Designing a helical minibinder against ribosomal protein uL24

A phenylalanine in a strand is the most distinctive residue of this site: a broad aromatic face in a neighborhood otherwise dominated by methionines, lysines and arginines. The target is the large ribosomal subunit protein uL24 from the Parcubacteria group, and the binder is a 94-residue helical minibinder. All structures and binding outcomes described here were computed, not measured in an experiment.

Target sequence: MNFRKGDRIKMMTGSDRGKAGAVLAAFPKERRIVAEGINVKKKHMRPRKQGQKGELVRMPMPFPASRAALVCGTCDKPTRVGRQSTEGGKARVCKKCGSTL

Starting binder sequence: HEEYRLEMAAFFMEMFLRQQADKFGLNIKSPEEEERFQKFVRAVARFYLYRVEHGGIGEGAFEEFRKLAEDYGYNIDKDDFEYMMDFFYRFFHQ

Backbone model:
Amino acid sequence: MNFRKGDRIKMMTGSDRGKAGAVLAAFPKERRIVAEGINVKKKHMRPRKQGQKGELVRMPMPFPASRAALVCGTCDKPTRVGRQSTEGGKARVCKKCGSTL
Amino acid sequence: HEEYRLEMAAFFMEMFLRQQADKFGLNIKSPEEEERFQKFVRAVARFYLYRVEHGGIGEGAFEEFRKLAEDYGYNIDKDDFEYMMDFFYRFFHQ
């Protein structure tokens, strides 16, 4: 899985197609990610105390990572991820501009 | 259940608790308070996952939680505890 917390992504398919946001969490084993403003569920909470109003909680839910493309911070476009081997492991690079992702 | 369950639970509990921080008295204004909050959230996630696997949120759970929260400097009353646990249960199991 090519996404890390803090990456900018754009949705390429699904009901959120065209939306962009920052990755908030990645779950590589499940091939799912959570991103800001994407797949947001509104959860109505019961009132805490008698006479108080219930509250709306907004929770971005996990979605399949395959629905998103990484947005390069340098060229500001959705891109495919290239990889280069280094002594510390693989580095991610933007296939459009060559910048480290 | 696995380390994935713990990490996912902690992530969503953090998001919930941050949205409700003022209402639970969880002011997080300094790097030290942030570190304490992160440790607290992981402890809450472990507490929750243990309880759902070993008899649920039943008798004595609030007192155990209250002591846990006190260790991190938080004073969360029984109503807020039950509200929290009800939200987590509905969120994770529905």

That phenylalanine is F27 of the target. Around it lie hydrophobic L24, V34, M45, V57 and M59, basic K41, K43, R46, R48 and K49, and two acids, E30 and E55. The binder met this surface with helix 1 (Y4 to F24) and helix 4 (D79 to F91). The starting design was the first reference; each variant below was compared with the reference of its moment.

The first variant carried F11→E, Q19→M and D80→E. On helix 1, F11 had covered target L24, A25 and V34, and the side chain of Q19 had hydrogen-bonded to the backbone of R58; on helix 4, D80 only grazed R48. The model ranked this variant level with the reference, which stayed. The binder shifted, E11 now lay against F27, M19 met P60, and E80 formed a salt bridge with R48. That new charge pair may have offset the lost hydrophobic contact.

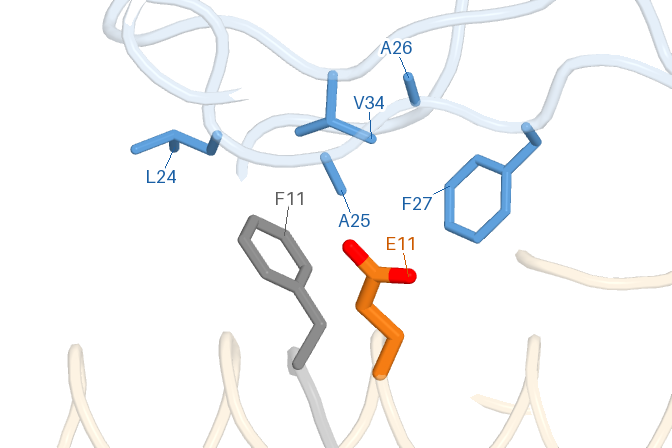
Close-up of F11→E with target residues L24, A25, A26, F27 and V34; the old side chain is gray, the new one orange and the target blue. Throughout, dashed lines are the polar contacts of just the one model drawn; the text counts only contacts that most of the models share.

The next variant combined K23→Q, near the end of helix 1, with D77→P in the loop before helix 4. K23 had lain along target R48 and paired with the acid E55, while D77 had no steady contact. By the model, binding was about as likely as before, so the reference was kept. Q23 lost the salt bridge but hydrogen-bonded to R48, and P77 still touched nothing steadily. A polar side chain probably kept enough of K23's role.

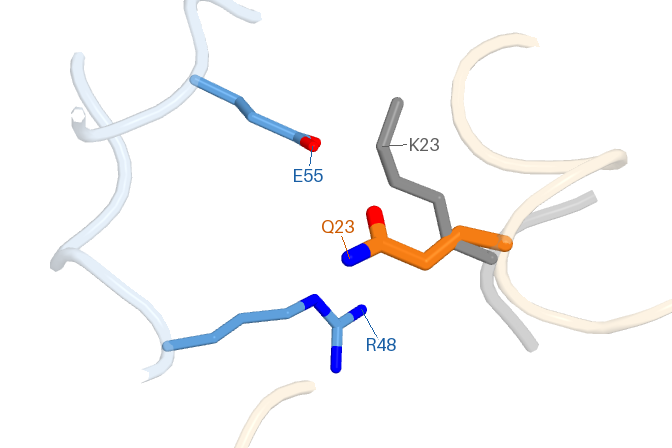
Close-up of K23→Q beside target residues R48 and E55.

Both mutations of the following variant, D79→F and F91→W, were on helix 4. D79 had no steady partner; F91 had covered target K43, M59 and M61. There was no real change in rank, and the reference stood. F79 now lay on R48, and W91 kept its partners while adding K41. Swapping one large aromatic for another probably preserved the character of position 91.

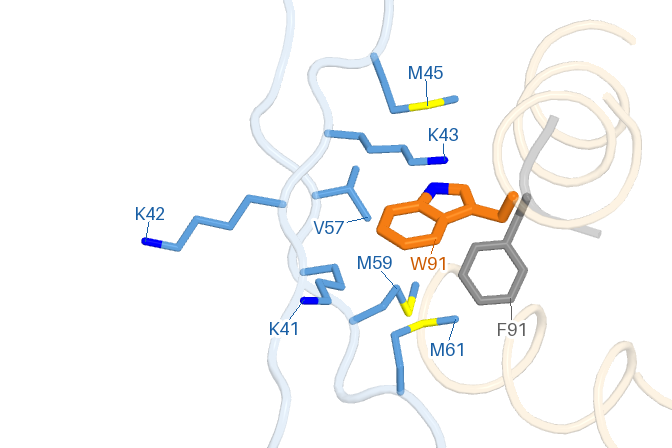
Close-up of F91→W with target residues K41, K43, M45, V57, M59 and M61.

F16→D and D86→E came next. F16, on helix 1, had rested on target M45 and V57, and D86, on helix 4, had formed a salt bridge with R46. The variant ranked equal to the reference and was not carried forward. D16 paired with R48, and E86 kept its bond to R46 while reaching M45, though F12, M15 and Q19 each lost a contact. The added charge pairing may have balanced those losses.

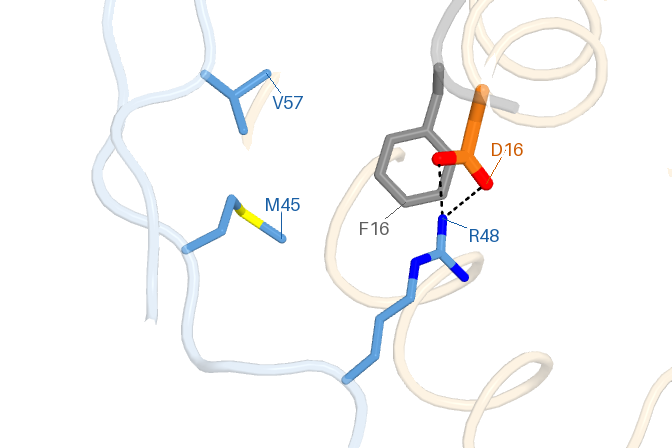
Close-up of F16→D with target residues M45, R48 and V57.

Two helix 1 mutations followed together, F12→L and F16→M. F12 had covered target M59 and P62; F16 had covered M45 and V57. This variant was more likely to bind, by the model, and became the new reference. L12 moved to M61 and M16 only brushed M59, while M8 gained P62 and F87 moved from M45 to M59. Contacts at the mutated positions shrank, so they don't explain the gain; less bulk may have let the helix settle better.

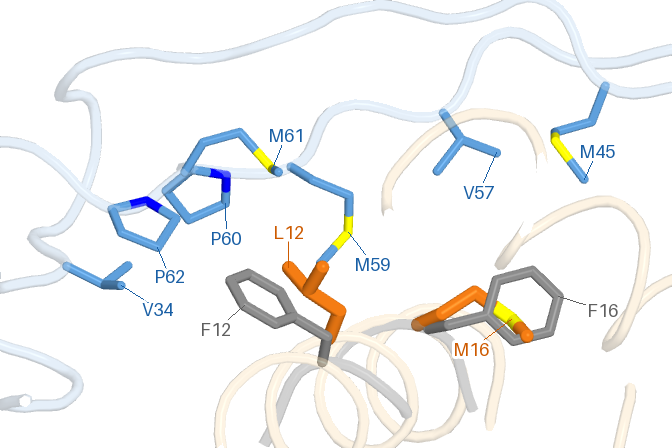
Close-up of F12→L and F16→M with target residues V34, M45, V57, M59, P60, M61 and P62.

Against that reference, a variant took L12→F, K23→Q and D79→W. L12 touched target M61, K23 held E55 by a salt bridge and R48 through its backbone, and D79 now sat against K49. It ranked lower, and the reference stayed. F12 spread over M59, M61 and P62, Q23 hydrogen-bonded to E55, and W79 left K49 for R48. Greater contact at position 12 did not help; the loss of two charged side chains facing opposite charges is a plausible cause.

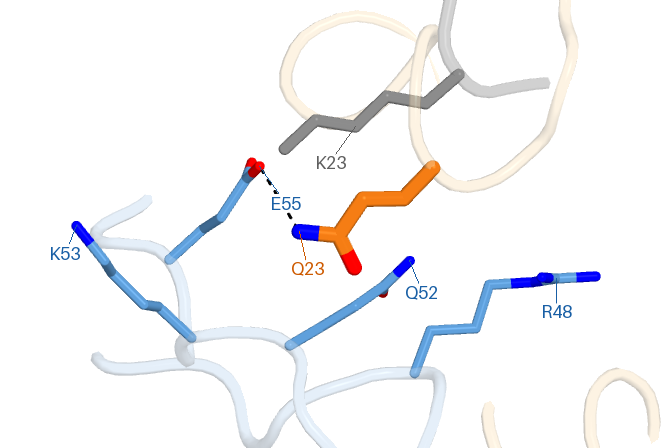
Close-up of K23→Q with target residues R48, Q52, K53 and E55.

Q19→W, Y83→E and F87→T were then tried together. Q19 hydrogen-bonded to the backbone of target R58, Y83 covered M45 and R48, and F87 lay on M59. The model placed this variant far below the reference, which was kept. W19 met E55 and V57, E83 paired with R46 but left R48, and T87 touched K43 instead of M59; K23 also lost its salt bridge. Losing two aromatic side chains from helix 4 probably mattered, though the three mutations can't be separated.

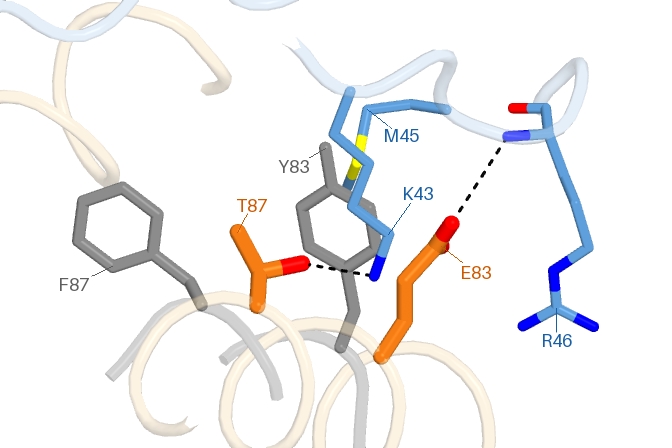
Close-up of Y83→E and F87→T, the old binder laid onto the new pose, with target residues K43, M45 and R46.

Another variant had Q19→K and F24→V, both on helix 1. Q19 still bonded to the backbone of target R58, and F24 had only slight contact with R48. Binding became less likely, by the model, and the reference remained. K19 kept the same hydrogen bond and V24 the same slight contact, so the contacts don't explain the drop. An extra positive charge beside R58 is one possible reason.

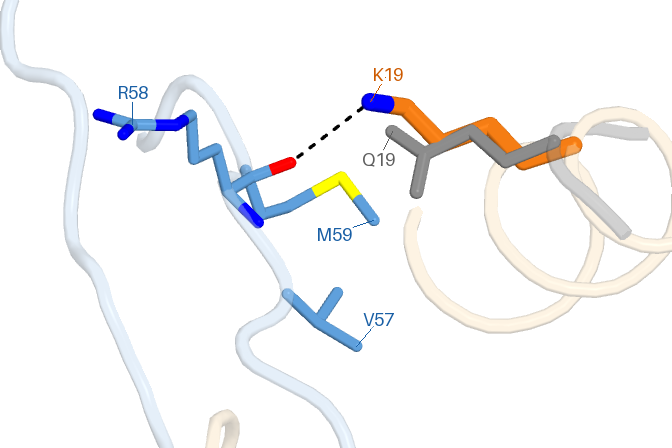
Close-up of Q19→K with target residues V57, R58 and M59.

Helix 4 was changed again with Y83→Q and D86→W. Y83 covered target M45 and R48, and D86 lay against M45. The result ranked far lower, leaving the reference in place. Q83 bonded to the backbone of R46 but lost both earlier partners, W86 found no steady contact, and K23 lost its salt bridge with E55. Removing an aromatic ring and an acid from beside this basic surface may both have cost something.

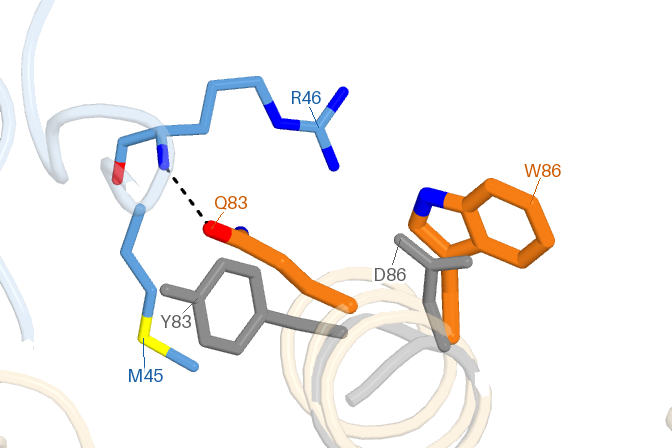
Close-up of Y83→Q and D86→W, the old binder laid onto the new pose, with target residues M45 and R46.

The next mutations were F11→M, K23→Q and D79→F. F11 covered target L24, A25 and V34, K23 held R48 and E55, and D79 sat on K49. By the model this variant was much less likely to bind, and the reference was unchanged. The prediction did not settle on a placement that could be trusted, so no new contacts can be read and no single mutation can be blamed.

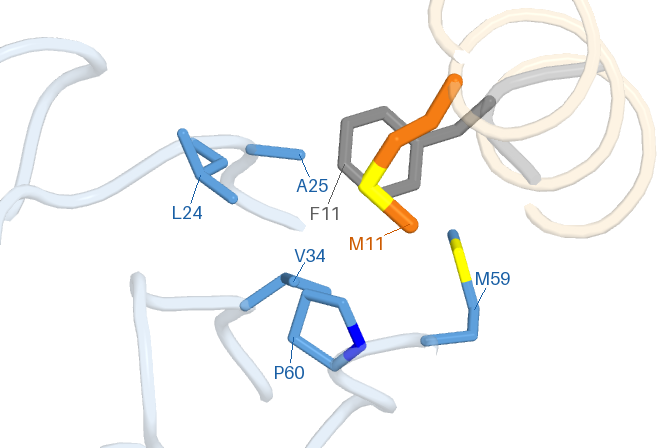
Close-up of F11→M with target residues L24, A25, V34, M59 and P60.

M8→L, on helix 1, was paired with R90→L, near the end of helix 4. M8 touched target F27 and P62; R90 lay along K43 and M45. This variant ranked higher and became the new reference. L8 kept both partners, and L90 kept K43 but not M45. Taking a positive charge away from K43 is a likely contributor, though the two mutations were not tested apart.

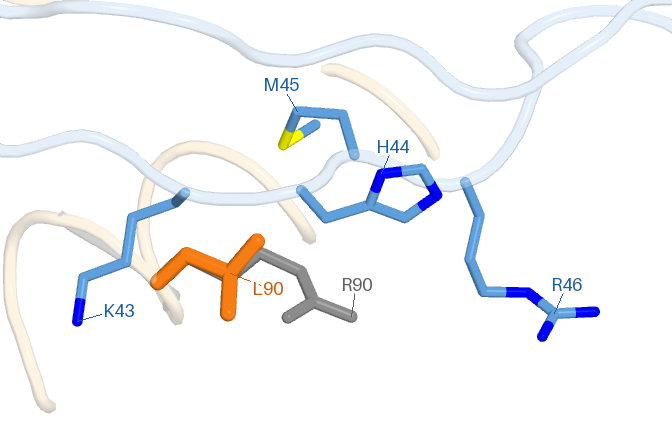
Close-up of R90→L with target residues K43, H44, M45 and R46.

With that design as reference, F11→L, H54→P and D79→A were introduced. F11 covered target L24, A25 and V34, H54 sat in a loop away from the target, and D79 touched K49. The ranking hardly moved, and the reference was retained. L11 kept only V34, P54 remained uninvolved, and A79 had just a slight contact with R48. Leucine probably retained enough hydrophobic character at position 11.

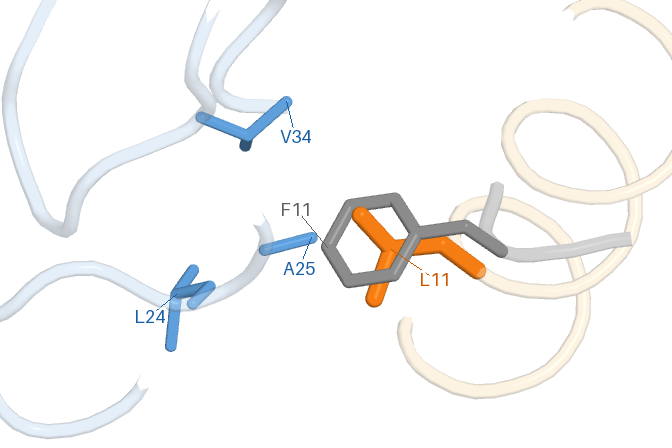
Close-up of F11→L with target residues L24, A25 and V34.

E7→R and M16→F, both on helix 1, made up the following variant. E7 was only marginally in contact with target F27, and M16 likewise with M59. Predicted binding was essentially unchanged, and the reference stayed. R7 lay more fully on F27, F16 recovered M45 and V57, and Q20 bonded to E55, but D80 lost a salt bridge with K49. Gains and losses may simply have cancelled.

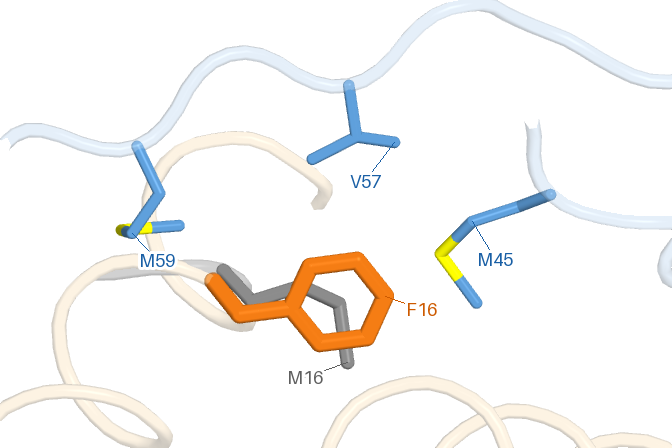
Close-up of M16→F with target residues M45, V57 and M59.

Then came L12→F with L90→R. L12 touched target M61, and L90 touched K43. The model judged this variant less likely to bind, so the reference was kept. F12 covered M59, M61 and P62, and R90 lay on K43 and M45. Contact grew at both positions, yet rank fell; a positive charge placed against K43 is the simplest suspect.

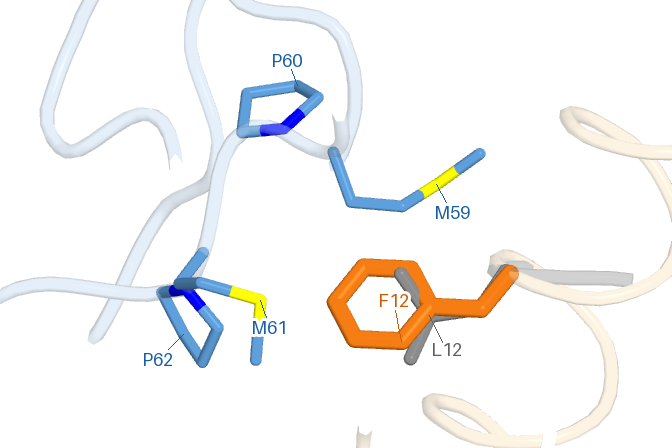
Close-up of L12→F with target residues M59, P60, M61 and P62.

Arginine entered at two places in the next variant, L8→R and D79→R. L8 rested on target F27 and P62, and D79 on K49. Its rank was lower than the reference's, which carried on. R8 kept P62 but lost F27, R79 stayed on K49, and D77 and D80 lost their salt bridges with K49. Like charges meeting at K49 probably hurt, as may the loss of a hydrophobic side chain at F27.

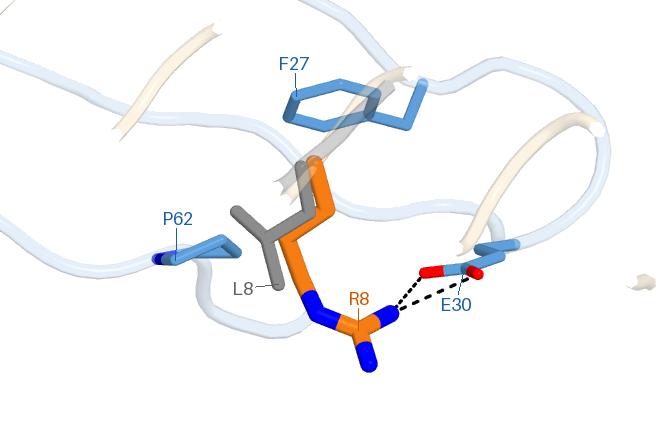
Close-up of L8→R with target residues F27, E30 and P62.

D79→Y and Y83→M were neighbors on helix 4. D79 touched target K49; Y83 covered M45 and R48 and hydrogen-bonded to E55. Binding was again less likely, by the model, and the reference held. Y79 moved to R48, and M83 kept M45 and R48 but not the bond to E55; D77 also lost its salt bridge with K49. Less polar pairing is a reasonable explanation.

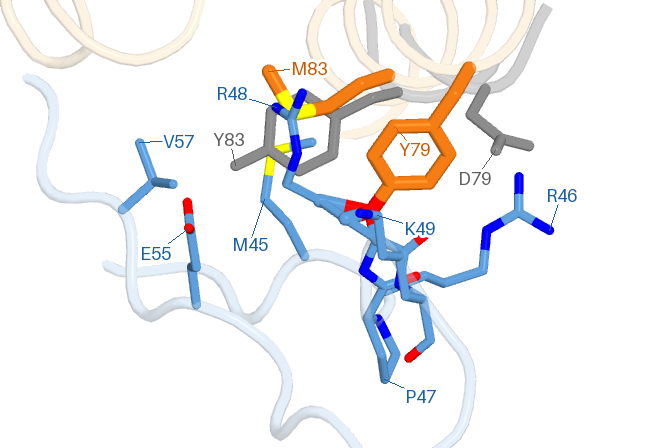
Close-up of D79→Y and Y83→M with target residues M45, R46, R48, K49, E55 and V57.

H1→S, E7→R and F11→L were combined along the start of the binder. H1 had no steady contact, E7 was at the margin of target F27, and F11 covered L24, A25 and V34. This variant ranked higher than the reference and replaced it. S1 hydrogen-bonded to E30, the side chain of R7 bonded to the backbone of A26 while lying on F27, and L11 kept V34. The new hydrogen bonds may account for the gain, but credit can't be divided among the three.

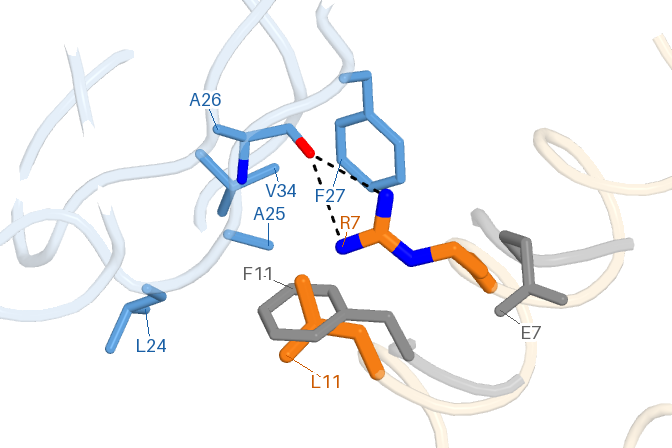
Close-up of E7→R and F11→L with target residues L24, A25, A26, F27 and V34.

From this reference, a variant took L11→D, D79→E and Y83→F. L11 rested on target V34, D79 formed a salt bridge with K49, and Y83 covered M45 and R48 and bonded to E55. It came out lower in rank and was not adopted. D11 had only faint contact with A25 and F27, E79 lost K49, and F83 kept its neighbors without the hydrogen bond. The missing salt bridge and hydrogen bond probably contributed.

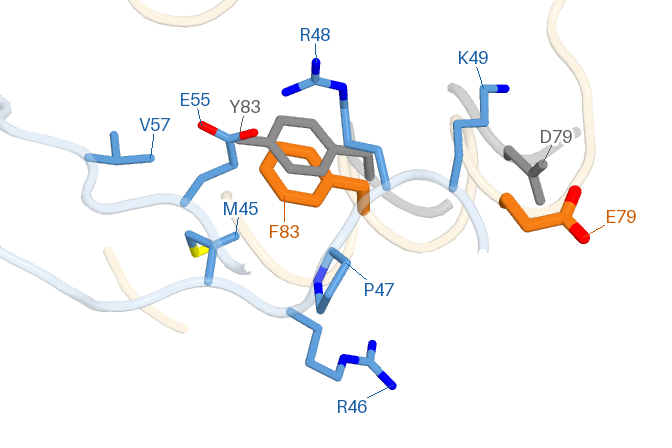
Close-up of D79→E and Y83→F with target residues M45, R46, R48, K49, E55 and V57.

Last came Y83→K with M84→I. Y83 had the same partners as before, and M84 had no steady contact. The variant was less likely to bind, by the model, so the reference stood. K83 paired with E55 and kept M45 but lost R48, and I84 stayed uninvolved. E82 and D86 gained salt bridges with R48, while D77 lost its own with K49. A salt bridge to E55 evidently did not make up for the tyrosine, perhaps because the lysine added positive charge near R48.

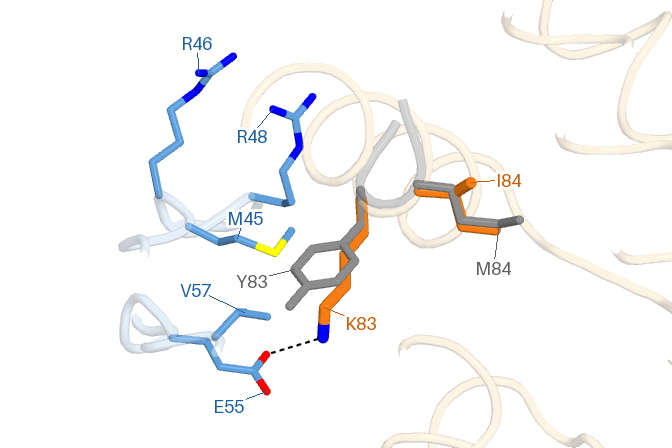
Close-up of Y83→K and M84→I with target residues M45, R46, R48, E55 and V57.

The best design was therefore the one carrying F12→L, F16→M, M8→L, R90→L, H1→S, E7→R and F11→L. It ranked far higher than the starting design, and its predicted interface was confident.

Final binder sequence: SEEYRLRLAALLMEMMLRQQADKFGLNIKSPEEEERFQKFVRAVARFYLYRVEHGGIGEGAFEEFRKLAEDYGYNIDKDDFEYMMDFFYLFFHQ

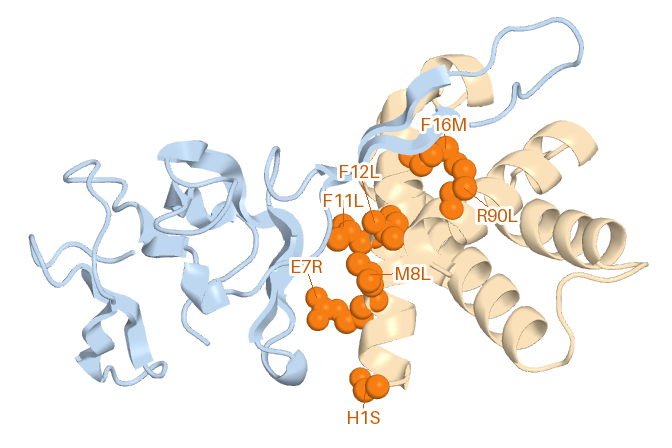
The whole final complex, target pale blue and binder pale orange, with side chains that differ from the start as orange spheres.

What the predictions favor is a hydrophobic helix 1 against F27, V34 and the M59 to P62 stretch, joined to a helix 4 that is aromatic and acidic. Y83 looked the most demanding position: it covered M45 and R48 and could bond to E55, and E, Q, M, F and K all ranked lower there, though always alongside other mutations. Leucine suited positions 8 and 12, where arginine and phenylalanine respectively appeared only in variants that ranked lower. Position 11 accepted phenylalanine or leucine, and position 16 tolerated several side chains. Q19 is best kept for its bond to the backbone of R58, since lysine and tryptophan came with losses, although methionine did not.

Charge deserves equal care. Acids at 77, 79, 80 and 86 could pair with R46, R48 and K49. Position 79 was not strict, as phenylalanine and alanine each passed once without loss, but most replacements there came in lower-ranked variants. K23 suits E55, with glutamine a less certain substitute. An uncharged residue at 90 appears better than arginine beside K43, and position 91 accepted either large aromatic tried. Positive charge is best placed near F27 and E30, as with R7, and kept away from K43, R48 and K49. Finally, more contact was not a reliable guide: phenylalanine at position 12 touched more of the target than leucine, yet never ranked higher.